# Substitutions in an antibody Fv directed at a phenylalanine–tRNA ligase domain

The binder, an antibody Fv, covers a surface of helices, loops and adjoining strand on the FDX-ACB domain of the phenylalanine–tRNA ligase beta subunit from Leptospira biflexa serovar Patoc. All structures and effects on binding are computed from a model's assessment of the interface, not measured.

Target sequence: SHFPQGQLDLSLIMNESDPTESFANLVKTLRIPELESVFVQTIFQGESVGEGKKSVTYRFILMSYDKTFTQDRFKELSDRLVETAKSNGYSLR

Starting Fv: VH: EVQLVQSGAEVKKPGSSVKVSCKASGYIDDDFIVSWVRQAPGQGLEWMGEIISVLSLTYYAQKFQGRVTITADESTSTAYMELSSLRSEDTAVYYCARYLLGARRGVAYWGQGTLVTVSS VL: NFMLTQPHSVSESPGKTVTISCTRSSGSITDVPLQWYQQRPGSAPTTVIYRFIKRPSGVPDRFSGSIDSSSNSASLTISGLKTEDEADYYCQSYAIGSHSAVFGGGTKLTVL

The two are predicted to dock like this:
């Protein structure tokens, strides 16, 4: 049967000059089988983010292959993406 | 369609090195990983390592760590694999494969293979 | 790390269906992608299935992939067998949490 699509957003703070695609490309190499796509949803700059910084929101489209996503699996994937960001020097919003 | 063309067959002596090239003809509108895989005569496929040029990252199978070097020249769309300290058991066909990173992530395009024969 | 175990050979008649298994020795088979490759004699491998169940453009729909988490295995099923399907078939997956790729030992399919 058909399984519904999942969605995650993750907002990262980085230097204004940092390429937004670096994190997206990194995630694509993580061998996450449910990951269908990742893209930049929004970019925000302002006082709350800090001078010379930007907040980039990434959206992840996830698909299951054999059953509907469980809350546990969804959390597991979310935690993995957060840890990947932290391990590579990004700050979360 | 994209074709990957590898350098020609080589005959090498034990203890020497070989460098195999892998050039893409045509255009891929996606980012990719270049992997190197070998196949000894009558045997299966064995992953050696990969390069992710867009991230400046290279990974090697533990078995080949210290003997293999994988590089890429993006200006010529060419990847290279160099294997040093060759032994007779390194006789194999060496393949490059480009793995796509986009919507069809996991699809690979393979080169034709390069036979490397190591004999005294 | 881990192994992917395939039968050494399988055979079946034209028009019939064959299933080739691929069992992962440790870690869950569902945690990382799994691909299937066809290699005809004298040729480079080609992708017939990626990410467990997906077919690249140009691969006939008689090729299908599946997973069974209870047996920690994946399967390639070829229905309506043709003599041109005679080839070696490899599954391939990854070590969990790393970039290391692992191939199964390969399965020789004979179409008699």

Residues are numbered sequentially along each chain. Each candidate is built on and compared with the template, the best design so far, which is initially the starting Fv.

## Heavy-chain Ala103Pro and light-chain Ala101Thr

Within the binder, heavy-chain Ala103Pro and light-chain Ala101Thr together decrease predicted affinity. The CDR-H3 alanine only grazes target Glu36, and proline has no stable contact, nor does either residue at the CDR-L3 site. Heavy-chain Leu101 and Arg105 both lose their packing against target Lys28. Proline may reshape CDR-H3, but its effect is not isolated.

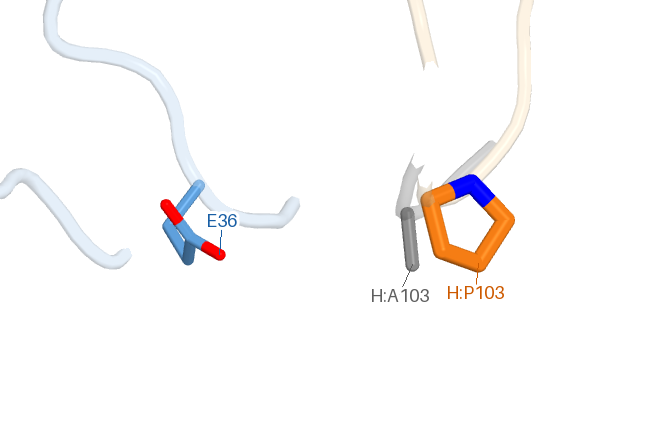
Heavy-chain Ala103Pro beside target Glu36, with the old side chain gray, the new one orange and the target residue blue. The close-ups each come from a single predicted structure, whose polar contacts are dashed; some don't hold up in repeat predictions, and the text doesn't count them.

## Heavy-chain Ile33Tyr and Leu101Tyr, light-chain Thr30Tyr

Following heavy-chain Ile33Tyr and Leu101Tyr and light-chain Thr30Tyr, the target is expected to be bound far worse than by the template. Two marginal positions gain contacts: heavy-chain Tyr33 in CDR-H1 hydrogen-bonds to target Arg31, and light-chain Tyr30 in CDR-L1 rests against target Tyr65. However, heavy-chain Tyr101 loses the packing that leucine makes with target Lys28 and Thr29. The larger ring may fit this helix poorly, although any of the three substitutions could contribute.

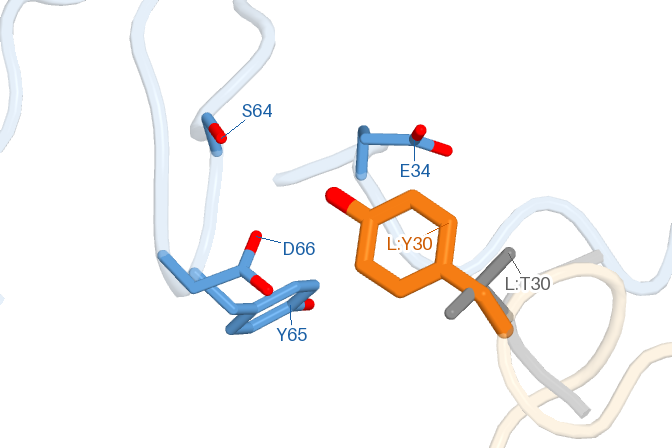
Light-chain Thr30Tyr with target Glu34, Ser64, Tyr65 and Asp66.

## Light-chain Pro33Thr

With light-chain Pro33Thr in place, predicted binding stays about level. The CDR-L1 proline lies against target Arg31 and Pro33. Threonine, which has the backbone NH that proline lacks, keeps the Arg31 packing and adds a backbone-to-backbone hydrogen bond to it. Lost packing, here on target Pro33 and between light-chain Phe52 and target Tyr65, may offset that bond. The template is unchanged.

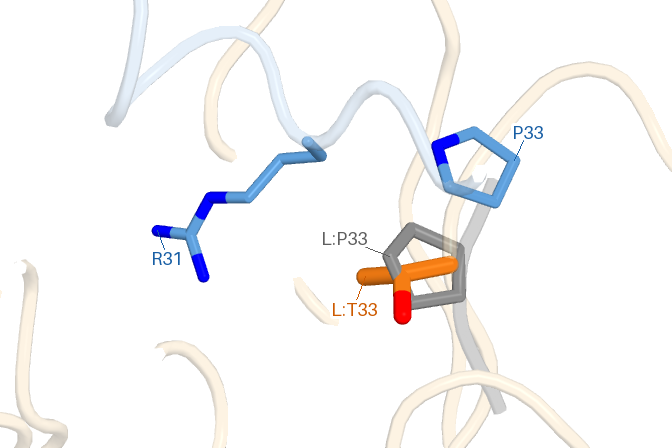
Light-chain Pro33Thr with target Arg31 and Pro33.

## Heavy-chain Ile52Ser, Leu101Ala and Arg105Met

The heavy-chain substitutions Ile52Ser, Leu101Ala and Arg105Met lower modelled affinity. Serine in CDR-H2 no longer reaches target Thr29, and alanine in CDR-H3 gives up both Lys28 and Thr29. Methionine settles against target Arg31, abandoning arginine's packing on target Lys28 and Leu35 and its hydrogen bond to the Leu35 backbone. Each substitution removes contacts, so the cost may be shared.

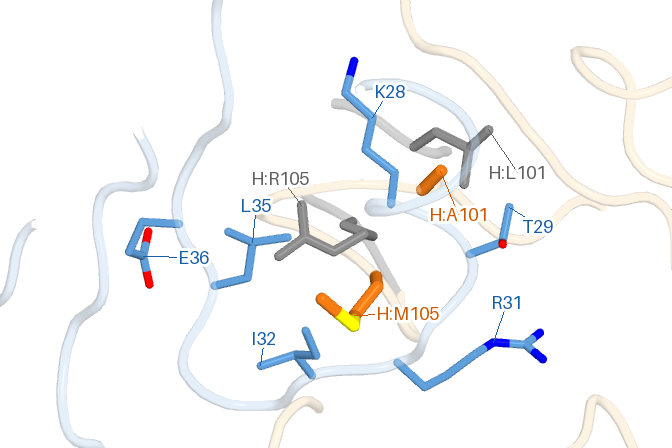
Heavy-chain Arg105Met and Leu101Ala with target Lys28, Thr29, Arg31 and Leu35.

## Heavy-chain Ile33Asp

After heavy-chain Ile33Asp, the target is predicted to be bound worse than by the template. Isoleucine brushes target Thr29 and Arg31, while aspartate only brushes Arg31 and forms no salt bridge despite its complementary charge. Heavy-chain Leu101 also comes away from target Lys28 and Thr29, which suggests that the isoleucine helps position other interface residues.

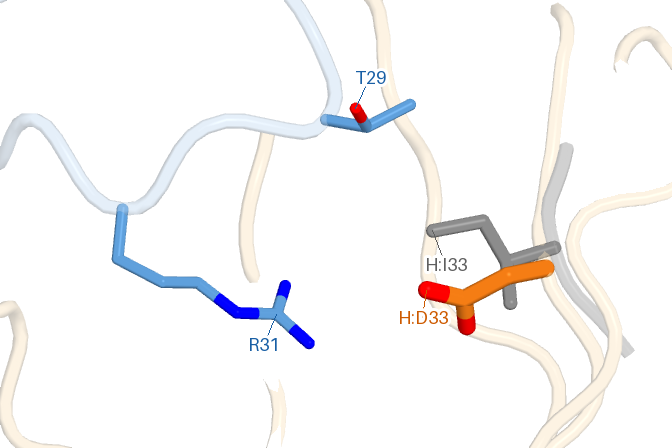
Heavy-chain Ile33Asp with target Thr29 and Arg31.

## Light-chain Val32Thr and Pro33Thr

With light-chain Val32Thr and Pro33Thr in place, computed binding rises slightly. Light-chain Thr32 packs against target Arg31, which valine hardly reaches, while Thr33 makes the backbone hydrogen bond to Arg31 and retains packing on target Arg31 and Pro33. The light chain also gains contacts with target Arg73 and Arg80. Because Pro33Thr alone is neutral, the gain probably comes from Val32Thr or from the pairing. Both substitutions enter the template.

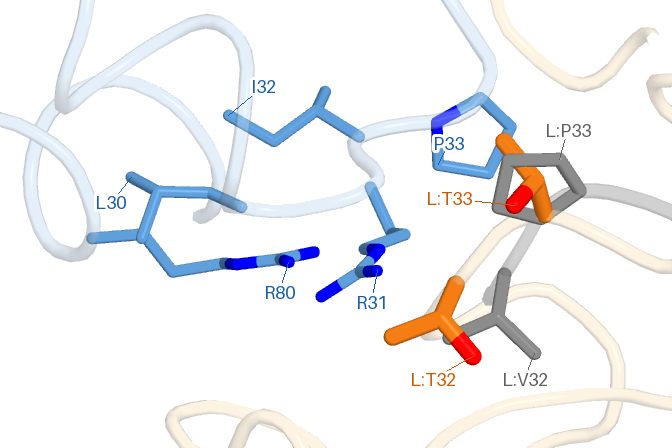
Light-chain Val32Thr and Pro33Thr with target Arg31, Pro33 and Arg80.

## Heavy-chain Ile33Val and light-chain Thr32Ser

Heavy-chain Ile33Val combined with light-chain Thr32Ser decreases predicted affinity. Each side chain loses a methyl group. Valine drops a marginal contact with target Thr29, and serine only skims target Arg31 and Pro33, whereas threonine sits against Arg31. The threonine methyl may supply useful packing, but the two effects cannot be separated.

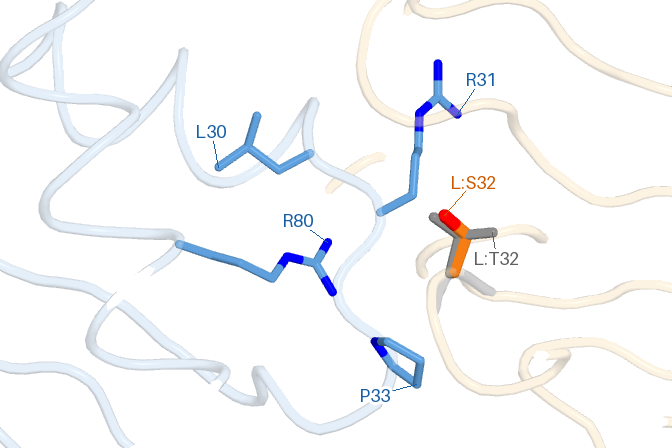
Light-chain Thr32Ser with target Leu30, Arg31, Pro33 and Arg80.

## Heavy-chain Leu55Ser

Following heavy-chain Leu55Ser, the target is expected to be bound about as well as by the template. The CDR-H2 leucine covers target Asn25 and Leu26, and serine makes no lasting contact. Either this packing contributes little, or gains elsewhere compensate, such as a restored salt bridge from light-chain Lys54 to target Glu36. The template keeps leucine.

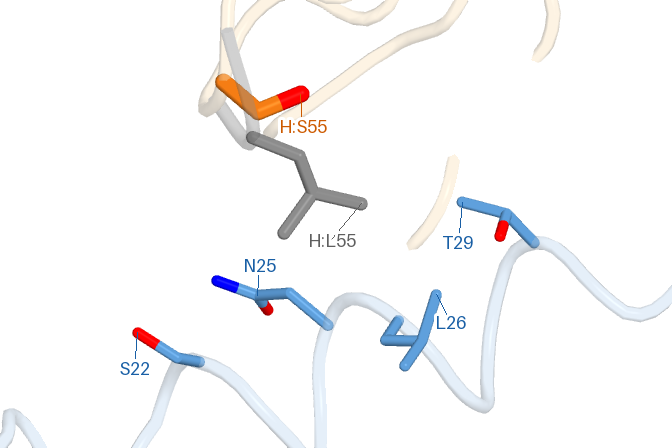
Heavy-chain Leu55Ser with target Ser22, Asn25, Leu26 and Thr29.

## Heavy-chain Asp31Asn and Glu50Trp, light-chain Thr33Asp

With heavy-chain Asp31Asn and Glu50Trp and light-chain Thr33Asp in place, modelled binding falls. Asparagine turns a faint contact with target Asn25 into a hydrogen bond. Tryptophan in CDR-H2 forfeits glutamate's salt bridge to target Arg31 and scarcely meets that residue. Light-chain Asp33 keeps the backbone bond and packing with target Arg31 but leaves target Pro33. The lost charge pair is a plausible cause, though it is not tested alone.

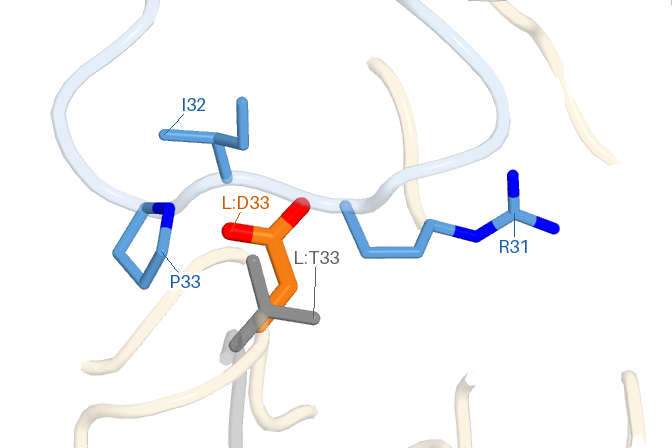
Light-chain Thr33Asp with target Arg31, Ile32 and Pro33.

## Heavy-chain Val54Ile, light-chain Phe52Leu and Ala101His

Together, heavy-chain Val54Ile and light-chain Phe52Leu and Ala101His increase predicted affinity. Isoleucine in CDR-H2 lies against target Asn25, as valine does. In CDR-L2, the template's phenylalanine packs only against target Pro33, whereas the flexible, branched leucine meets both Pro33 and Tyr65. Histidine just reaches target Arg31 from a position that had no stable contact. Elsewhere, heavy-chain Asp31 gains a salt bridge to target Lys28. No single substitution can be credited, and all three enter the template.

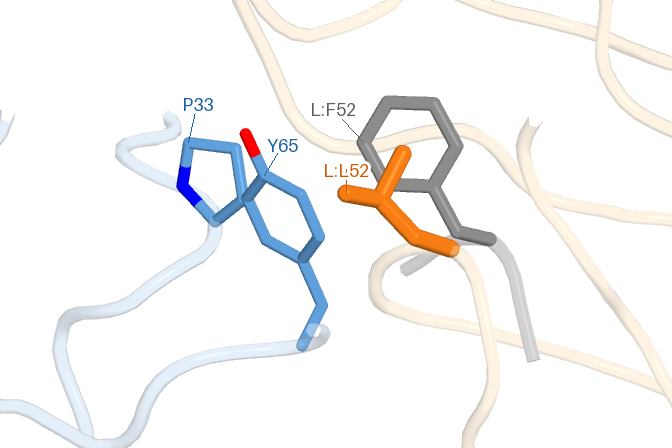
Light-chain Phe52Leu with target Pro33 and Tyr65.

## Light-chain Ser100Pro

After light-chain Ser100Pro, the target is predicted to be bound slightly better than by the template. Neither residue makes a stable target contact, but light-chain Ile96 regains packing against target Arg80. Proline restricts the backbone and may hold CDR-L3 in a suitable shape. The substitution is carried forward.

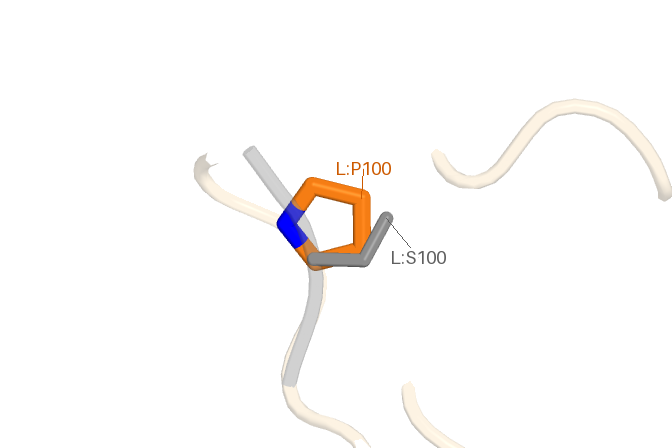
Light-chain Ser100Pro, with no target residue near enough to be drawn.

## Heavy-chain Asp31Leu and Glu50Tyr, light-chain Asp31Gln

With heavy-chain Asp31Leu and Glu50Tyr and light-chain Asp31Gln in place, computed binding falls sharply. Glutamine removes a negative charge near target Glu76 and hydrogen-bonds to Glu76 and Arg80, which looks locally favorable. The heavy chain, however, loses its salt bridges to target Lys28 and Arg31: leucine packs against target Asn25 instead, and tyrosine only grazes Arg31. These losses probably outweigh any benefit from glutamine.

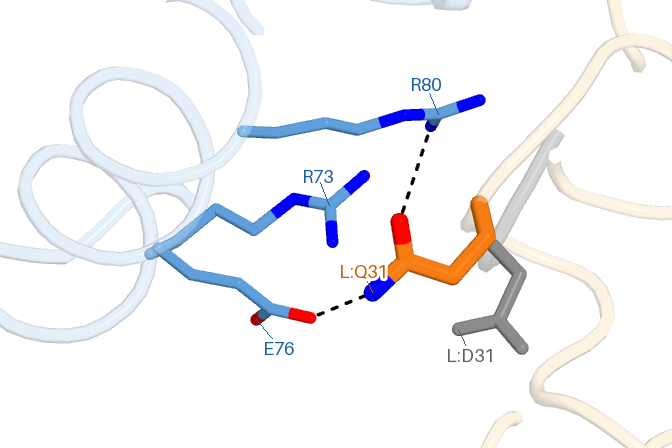
Light-chain Asp31Gln with target Arg73, Glu76 and Arg80.

## Light-chain Lys54Phe

Light-chain Lys54Phe slightly increases modelled affinity. In the template, this CDR-L2 lysine has only a glancing contact with target Glu36. Phenylalanine instead lies against target Phe3 and Met63, nonpolar side chains that plausibly suit an aromatic ring. Heavy-chain Arg105 and light-chain Arg51 give up hydrogen bonds to the target backbone, which may limit the gain. The substitution joins the template.

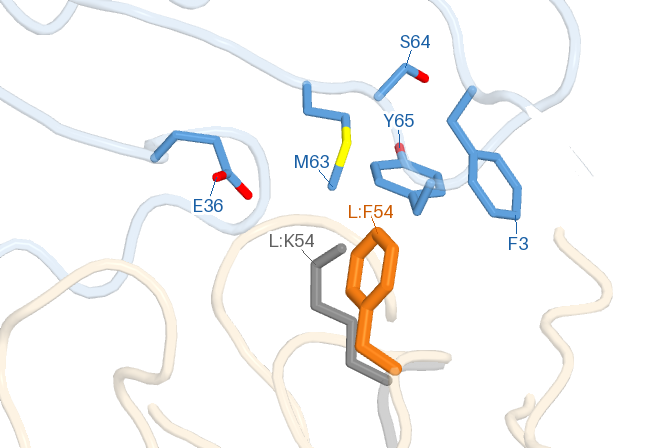
Light-chain Lys54Phe with target Phe3, Glu36, Met63 and Tyr65.

## Light-chain Leu52Ser

Following light-chain Leu52Ser, the target is expected to be bound far worse than by the template. Leucine spans target Pro33 and Tyr65, and the small, polar serine holds neither. Packing is also lost between light-chain Thr30 and target Tyr65, and between CDR-H3 and target Lys28 and Glu36. Since phenylalanine and leucine both pack here, the site appears to need hydrophobic bulk. Leucine stays.

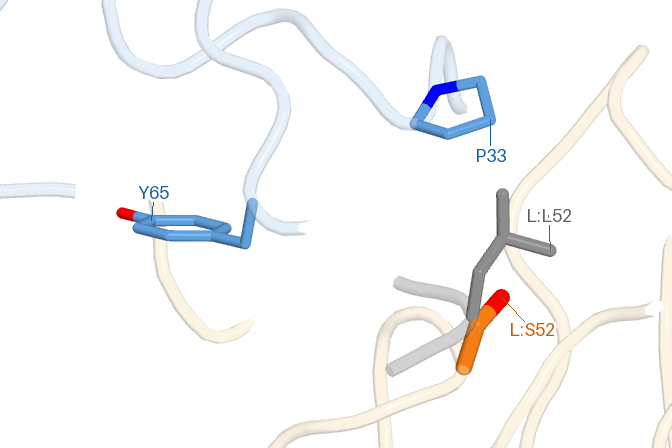
Light-chain Leu52Ser with target Pro33 and Tyr65.

## The resulting design and what the target favors

The best design overall carries heavy-chain Val54Ile and light-chain Val32Thr, Pro33Thr, Phe52Leu, Lys54Phe, Ser100Pro and Ala101His. It is predicted to bind far better than the starting Fv, and its interface is modelled with confidence.

Final Fv: VH: EVQLVQSGAEVKKPGSSVKVSCKASGYIDDDFIVSWVRQAPGQGLEWMGEIISILSLTYYAQKFQGRVTITADESTSTAYMELSSLRSEDTAVYYCARYLLGARRGVAYWGQGTLVTVSS VL: NFMLTQPHSVSESPGKTVTISCTRSSGSITDTTLQWYQQRPGSAPTTVIYRLIFRPSGVPDRFSGSIDSSSNSASLTISGLKTEDEADYYCQSYAIGSHPHVFGGGTKLTVL

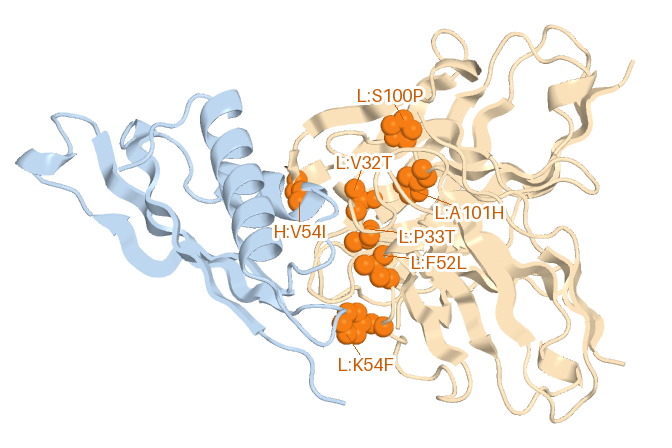
The whole final complex, with the target pale blue, the binder pale orange and the side chains that differ from the start as orange spheres.

The predictions favor a hydrophobic CDR-L2 over target Phe3, Pro33, Met63 and Tyr65. The clearest evidence is for nonpolar bulk at light-chain position 52, with a smaller benefit from phenylalanine at 54. Around target Arg31, they favor an acidic partner at heavy-chain position 50 and paired threonines at light-chain positions 32 and 33. Target Lys28 is met by heavy-chain Asp31 and the aliphatic Leu101. Support for these Arg31 and Lys28 partners comes largely from combined substitutions. Heavy-chain Arg105 and light-chain Arg51 hydrogen-bond to the target backbone from Pro33 to Leu35, and proline at light-chain position 100 helps slightly without a stable contact of its own.

The predictions disfavor serine at light-chain position 52 and aspartate at heavy-chain position 33, although serine is tolerated at heavy-chain position 55. Candidates that put an aromatic residue in place of heavy-chain Glu50, or alanine or tyrosine in place of heavy-chain Leu101, also fare worse, even when they add contacts elsewhere.